# A minibinder against a Hyphomicrobiales response regulator

The target was a response regulator from Hyphomicrobiales, possibly a single domain of it.

Target sequence: MGSDIVVLVVEDDVFQRLLAVDLVEAAGFTALEAKSGDEALKVLENRADISILFTDVRMPGDTNGLQLARFVSERYPCVQIIIVSGDTSPTDTSMPLGSAFFAKPYRDEQITRTLNRFATLH

Starting binder: NKRREIKRTKRKAERVKRRIELAEILLEILKQNDSEENKELYKQLKELLPRLKKRYKIFQIMIKILSQ

Nothing here was tested at the bench; every structure and every change in binding came from computation.

## The middle of helix 1 and the flanking arginines

We begin with the binder mutation Leu22Phe, which was predicted to give a far looser binder than the starting design, our first baseline. Leu22, on helix 1, had rested against the target's Val14 and Leu18. With phenylalanine there, the model could no longer place the binder reliably. Both residues are hydrophobic, so the likely trouble was shape: a broad, rigid ring may not fit where leucine did.

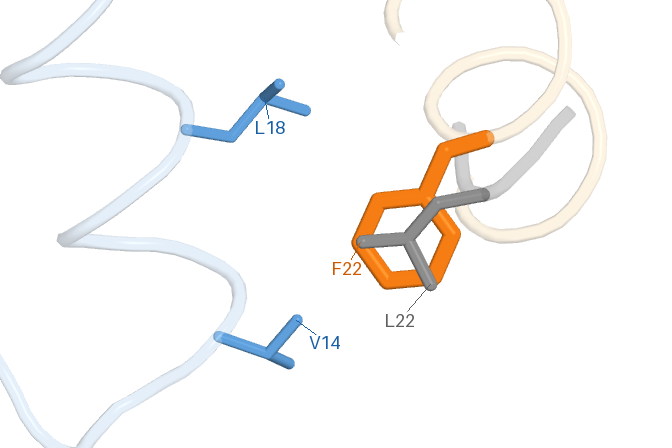
Binder mutation Leu22Phe beside the target's Val14 and Leu18, with the old side chain in gray, the new one in orange and target residues in blue. Dashes in these pictures mark polar contacts in a single prediction; the discussion ignores those that don't recur across predictions.

With Arg15Glu/Leu22Gln, the binder was expected to grip the target far worse. Its Arg15 had lain against the target's Leu32, near the like charge of Arg47, so glutamate might have looked attractive. But glutamine also put a polar amide where the binder met the target's Val14 and Leu18. No dependable complex emerged, and we could not tell how much each mutation cost.

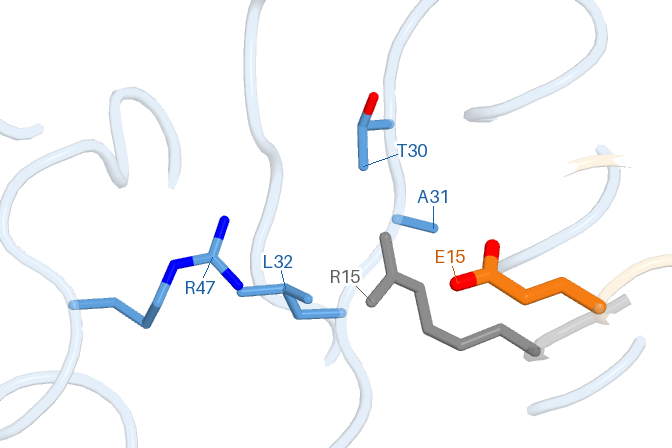
Binder mutation Arg15Glu with the target's Thr30, Ala31, Leu32 and Arg47.

After Arg15Tyr/Arg55Lys, the modelled binding was again much looser. Tyr15 traded the contact with the target's Leu32 for a hydrogen bond to Glu33. On binder helix 2, Arg55 had formed salt bridges with the target's Asp22 and Glu25, leaned on Glu25 and hydrogen-bonded to the Asp22 backbone; lysine kept only the Glu25 bridge. The binder's Arg19 also lost its bridge to the target's Glu33 and its hydrogen bond to the Ala31 backbone. This thinner polar network plausibly explained the drop, though either mutation could have been responsible.

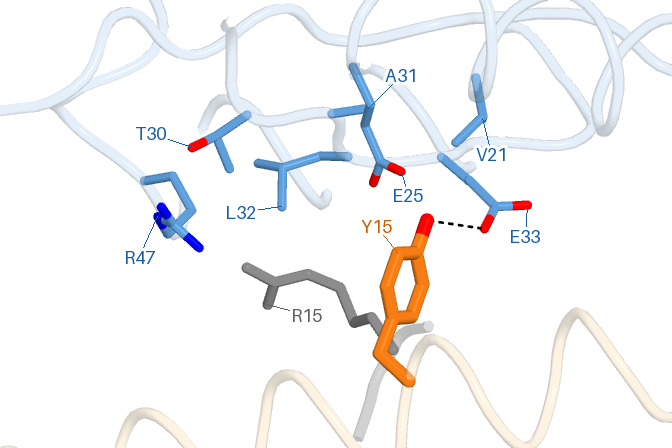
Binder mutation Arg15Tyr with the target's Val21, Glu25, Thr30, Ala31, Leu32, Glu33 and Arg47.

## The edges and center of the contact face

Leu30Ala brought no real change in predicted binding. The binder's Leu30, on helix 1, had touched the target's Phe15, and alanine made no lasting contact. Meanwhile the binder's Gln44 picked up a contact with that same ring, which may have compensated. Either way, the leucine appeared dispensable.

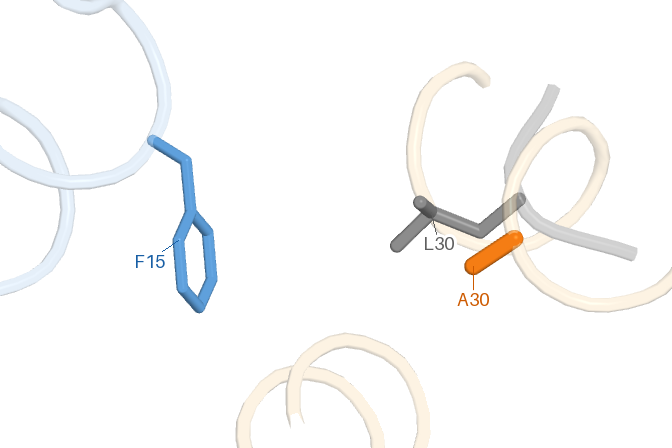
Binder mutation Leu30Ala beside the target's Phe15.

Next came Arg8Lys, computed to bind about as tightly as the baseline. Arg8, early in binder helix 1, had only grazed the target's Asp4, and lysine had no consistent partner. Swapping one positive side chain for another at the fringe presumably put little at stake.

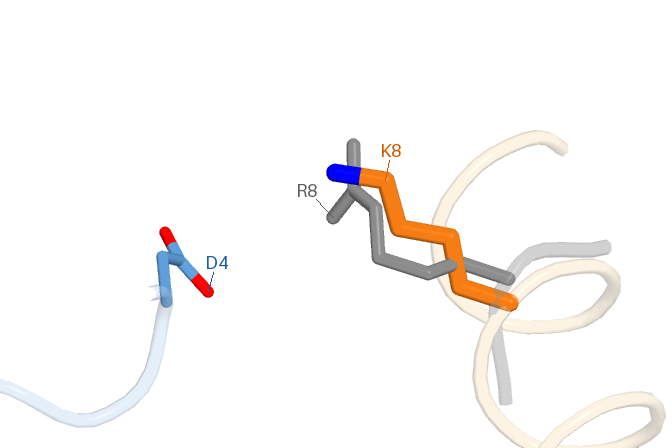
Binder mutation Arg8Lys near the target's Asp4.

With Leu22Met, the binder was predicted to hold the target about as well as before. Methionine stayed against the target's Val14 but gave up Leu18. Compare that with phenylalanine at the same position: a flexible hydrophobic chain could apparently adapt where a ring could not. With no gain, the baseline kept its leucine.

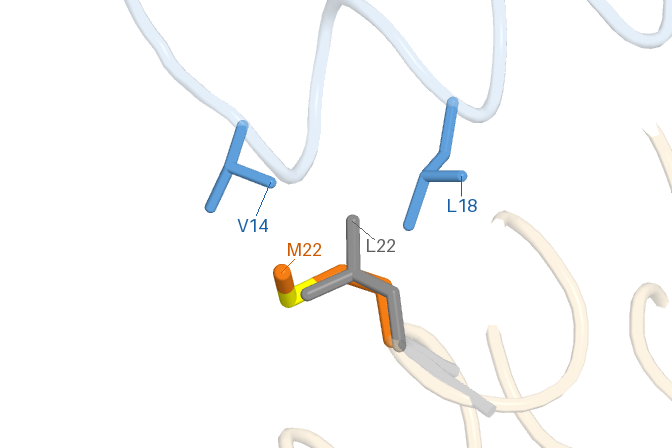
Binder mutation Leu22Met beside the target's Val14 and Leu18.

After Arg55Met, the binder was expected to bind far more loosely, and its position on the target became uncertain. Methionine offered a long side chain, but neither the charge nor the hydrogen-bond donors that arginine had presented to the target's Asp22 and Glu25. Because this mutation came alone, it gave us direct reason to think that the binder's Arg55 anchored this acidic patch.

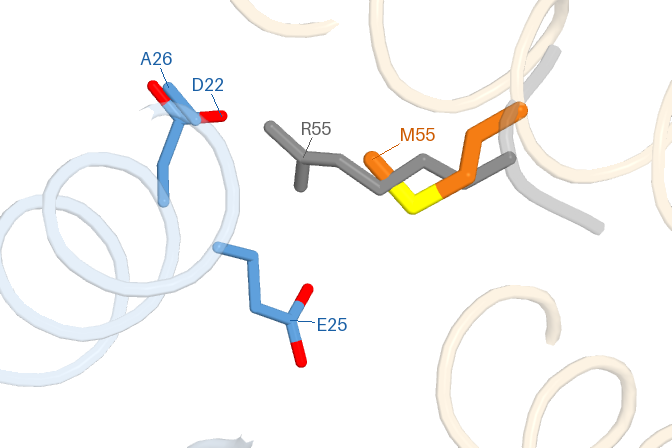
Binder mutation Arg55Met with the target's Asp22, Glu25 and Ala26.

Leu22Ala/Leu26Tyr gave a much worse binder in the prediction. These leucines, a turn apart on helix 1, had together covered the target's Val14, Phe15 and Leu18. One shrank to a methyl group while the other became a bulky ring with a hydroxyl, and the model found no convincing arrangement of the complex. A cavity, crowding or both could have been to blame. The starting design remained the baseline.

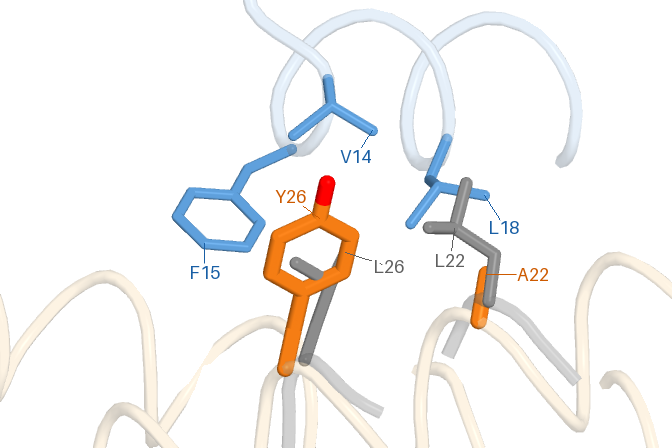
Binder mutations Leu22Ala/Leu26Tyr with the target's Val14, Phe15 and Leu18.

## Helix 2 and the patch around the target's Phe15

We turn to Leu48Val, which was modelled as a tighter binder than the baseline. Leu48, on binder helix 2, had touched the target's Leu18 and Asp22, whereas valine touched only Asp22. The target's Leu18 now met the binder's Leu45 and lost contact with the binder's Leu22. Perhaps the shorter side chain let the helices settle more comfortably, although the contacts alone did not establish that. This variant became the baseline.

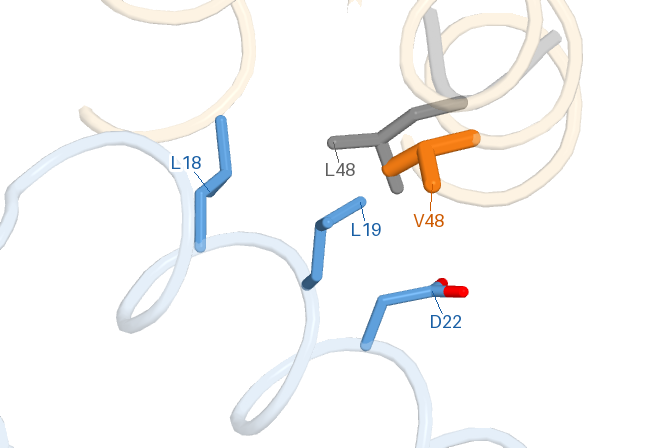
Binder mutation Leu48Val with the target's Leu18, Leu19 and Asp22.

With Leu30Glu added, the predicted grip was far worse. Glutamate still touched the target's Phe15, as leucine had, so the contact itself survived. Recall that alanine had been tolerated here. The likely problem was therefore the arrival of a carboxylate, costly to strip of water, beside an aromatic ring on an acidic target.

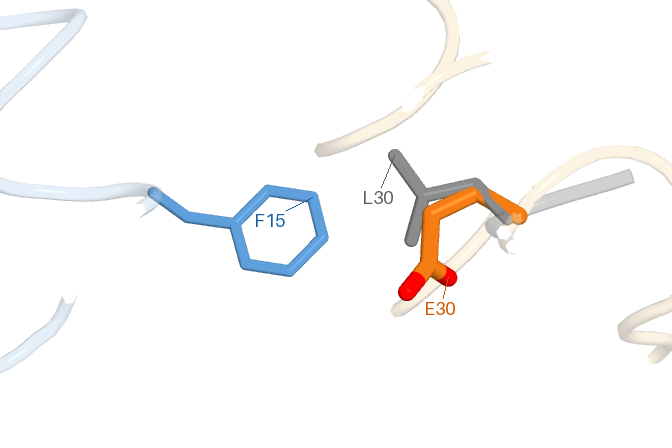
Binder mutation Leu30Glu beside the target's Phe15.

After Leu45Gln, the computed binding was much weaker. In the baseline, Leu45 on binder helix 2 had bridged the target's Phe15 and Leu18. Glutamine is similar in size, but its amide needs hydrogen-bond partners that those side chains could hardly supply. The binder no longer had a trustworthy placement, suggesting that this position needed to stay nonpolar.

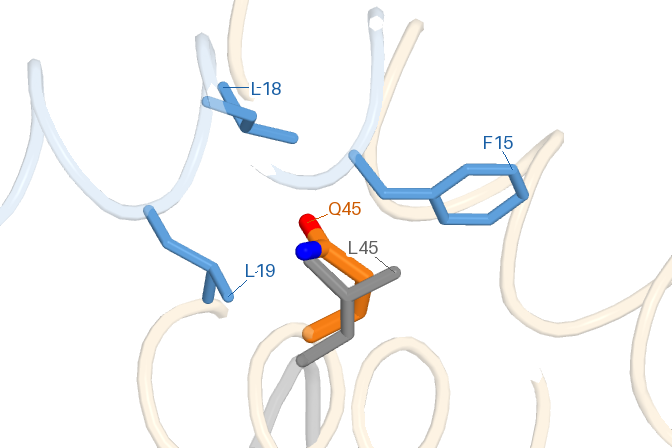
Binder mutation Leu45Gln, with the variant superimposed on the earlier design's pose, beside the target's Phe15, Leu18 and Leu19.

Leu30Lys/Leu45Phe made a far worse binder, by prediction. Lys30 still touched the target's Phe15, while Phe45 kept Phe15 and Leu18 and reached Leu19 too. The binder's Leu22 even regained the target's Leu18. Farther away, however, the binder's Arg15 left the target's Leu32, and Arg55 lost its hydrogen bond to the target's Asp22 backbone. The ring may have shifted the binder, or the charge may have been unwelcome beside Phe15; the pair could not separate these possibilities. Notice that broader hydrophobic contact did not guarantee a better result.

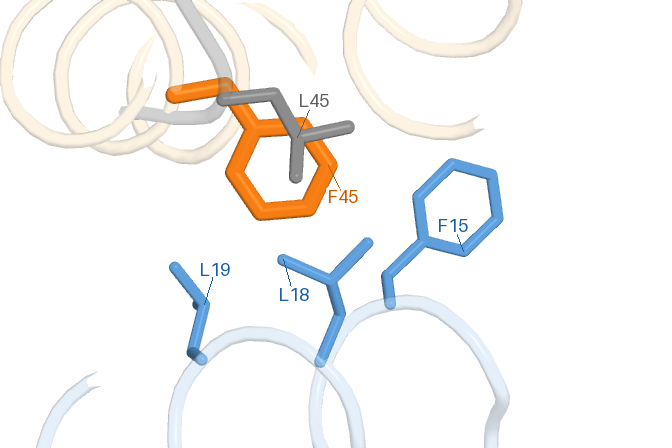
Binder mutation Leu45Phe with the target's Phe15, Leu18 and Leu19.

## The periphery and the face of helix 2

Next we evaluated Val16Thr, and the result was a tighter predicted binder than the Leu48Val baseline. Val16, on binder helix 1, had only brushed the target's Glu25, and threonine made no persistent contact. Threonine keeps valine's branched shape while replacing a methyl with a hydroxyl, which might suit a partly exposed spot near an acid. The contacts did not explain the gain, but the mutation was carried forward.

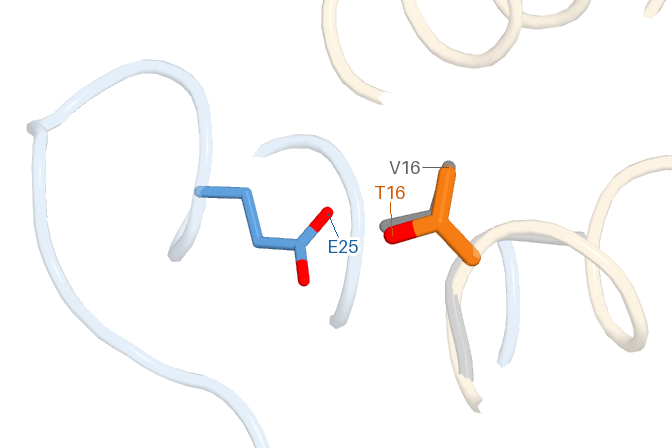
Binder mutation Val16Thr near the target's Glu25.

With Leu45Ile/Met62Arg, the binder was expected to grip the target better. Position 45 stayed hydrophobic, but its contacts moved from the target's Phe15 and Leu18 to Leu18 and Leu19. Position 62, farther along helix 2, had no lasting target contact as either methionine or arginine. Isoleucine may have fitted better, or the added positive charge may have helped at a distance. Neither was tested alone, and both joined the baseline.

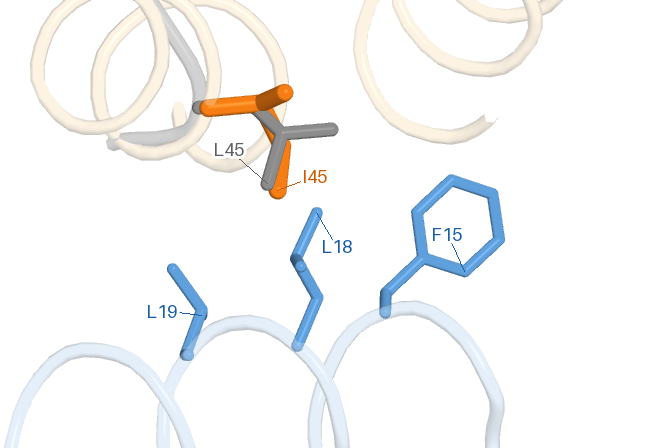
Binder mutation Leu45Ile with the target's Phe15, Leu18 and Leu19.

After Arg15Gly/Val48Lys, the binder was predicted to bind far more loosely. Lys48 looked productive: it kept valine's contact with the target's Asp22, reached Leu19 and formed salt bridges with Asp22 and Asp108. The binder's Arg51 also gained a contact with the target's Ala26. But Gly15 gave up the target's Leu32, and the binder's Arg19 lost its hydrogen bond to the Ala31 backbone. Glycine tends to destabilize helices, and lysine may have crowded a site that suited valine. Whichever mattered more, the new salt bridges did not rescue the pair.

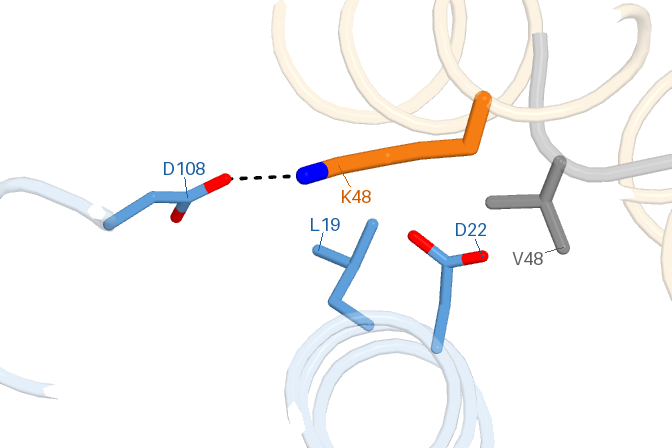
Binder mutation Val48Lys with the target's Leu19, Asp22 and Asp108.

Gln44Glu gave a worse binder in the model. Both side chains, on binder helix 2, lay against the target's Leu19. The neighboring binder residue Ile45, however, slipped off the target's Leu18 and Leu19 and onto Phe15. A negative charge next to a hydrophobic patch, and not far from the target's Asp22, probably disturbed the fit. The baseline kept its glutamine.

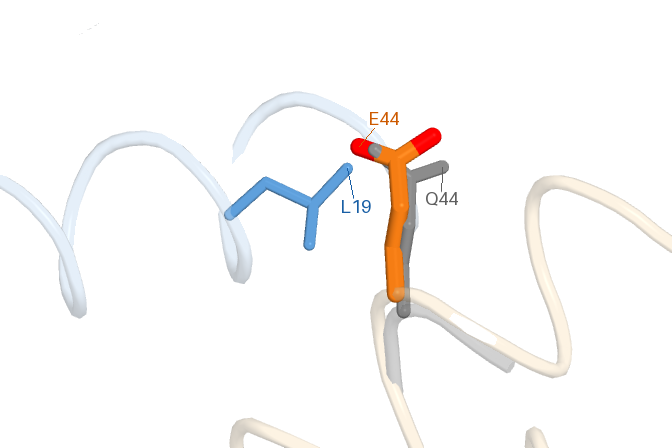
Binder mutation Gln44Glu beside the target's Leu19.

## The interface as a whole

The best design carried Val16Thr/Leu45Ile/Leu48Val/Met62Arg. It was predicted to bind far better than the starting design, with a confidently modelled interface.

Final binder: NKRREIKRTKRKAERTKRRIELAEILLEILKQNDSEENKELYKQIKEVLPRLKKRYKIFQIRIKILSQ

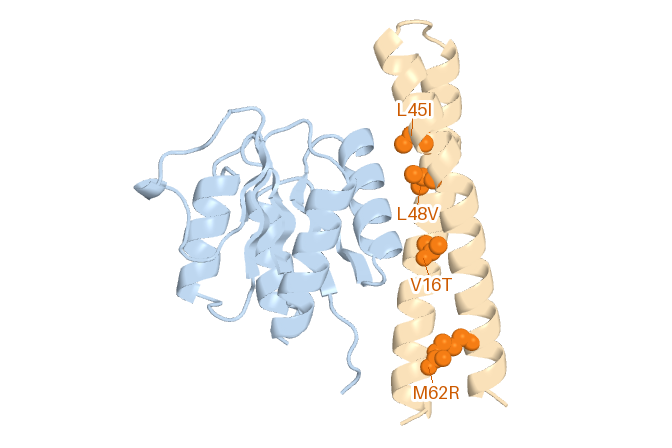
The whole final complex, with the target in pale blue, the binder in pale orange and side chains that differed from the start as orange spheres.

So what did this target want? The predictions favored modestly sized aliphatic side chains over its helical patch of Val14, Phe15, Leu18 and Leu19, supplied by binder positions 22, 26, 30, 41 and 45. Position 22 accepted leucine or methionine but not phenylalanine. Position 45 did well with leucine or, alongside Arg62, isoleucine, and poorly with glutamine. Position 30 could shrink to alanine, and valine was preferred to leucine at position 48.

Around that patch, the predictions favored positive side chains facing the target's acids. The clearest case was the binder's Arg55 against Asp22 and Glu25. Binder residues Lys12, Arg19 and Arg51 bridged to the target's Asp4, Glu25/Glu33 and Asp22, respectively, though none was mutated. Every variant that replaced the binder's Arg15 fared badly, but each carried a second mutation, so keeping it was simply the cautious choice. At the periphery, threonine was preferred to valine at binder position 16.

The things to avoid, on these predictions, were glutamate at binder positions 30 and 44, loss of the arginine at 55, and aromatic rings in place of the central leucines, shown most cleanly at 22. Small changes that preserved both the hydrophobic fit and the surrounding salt bridges fared best.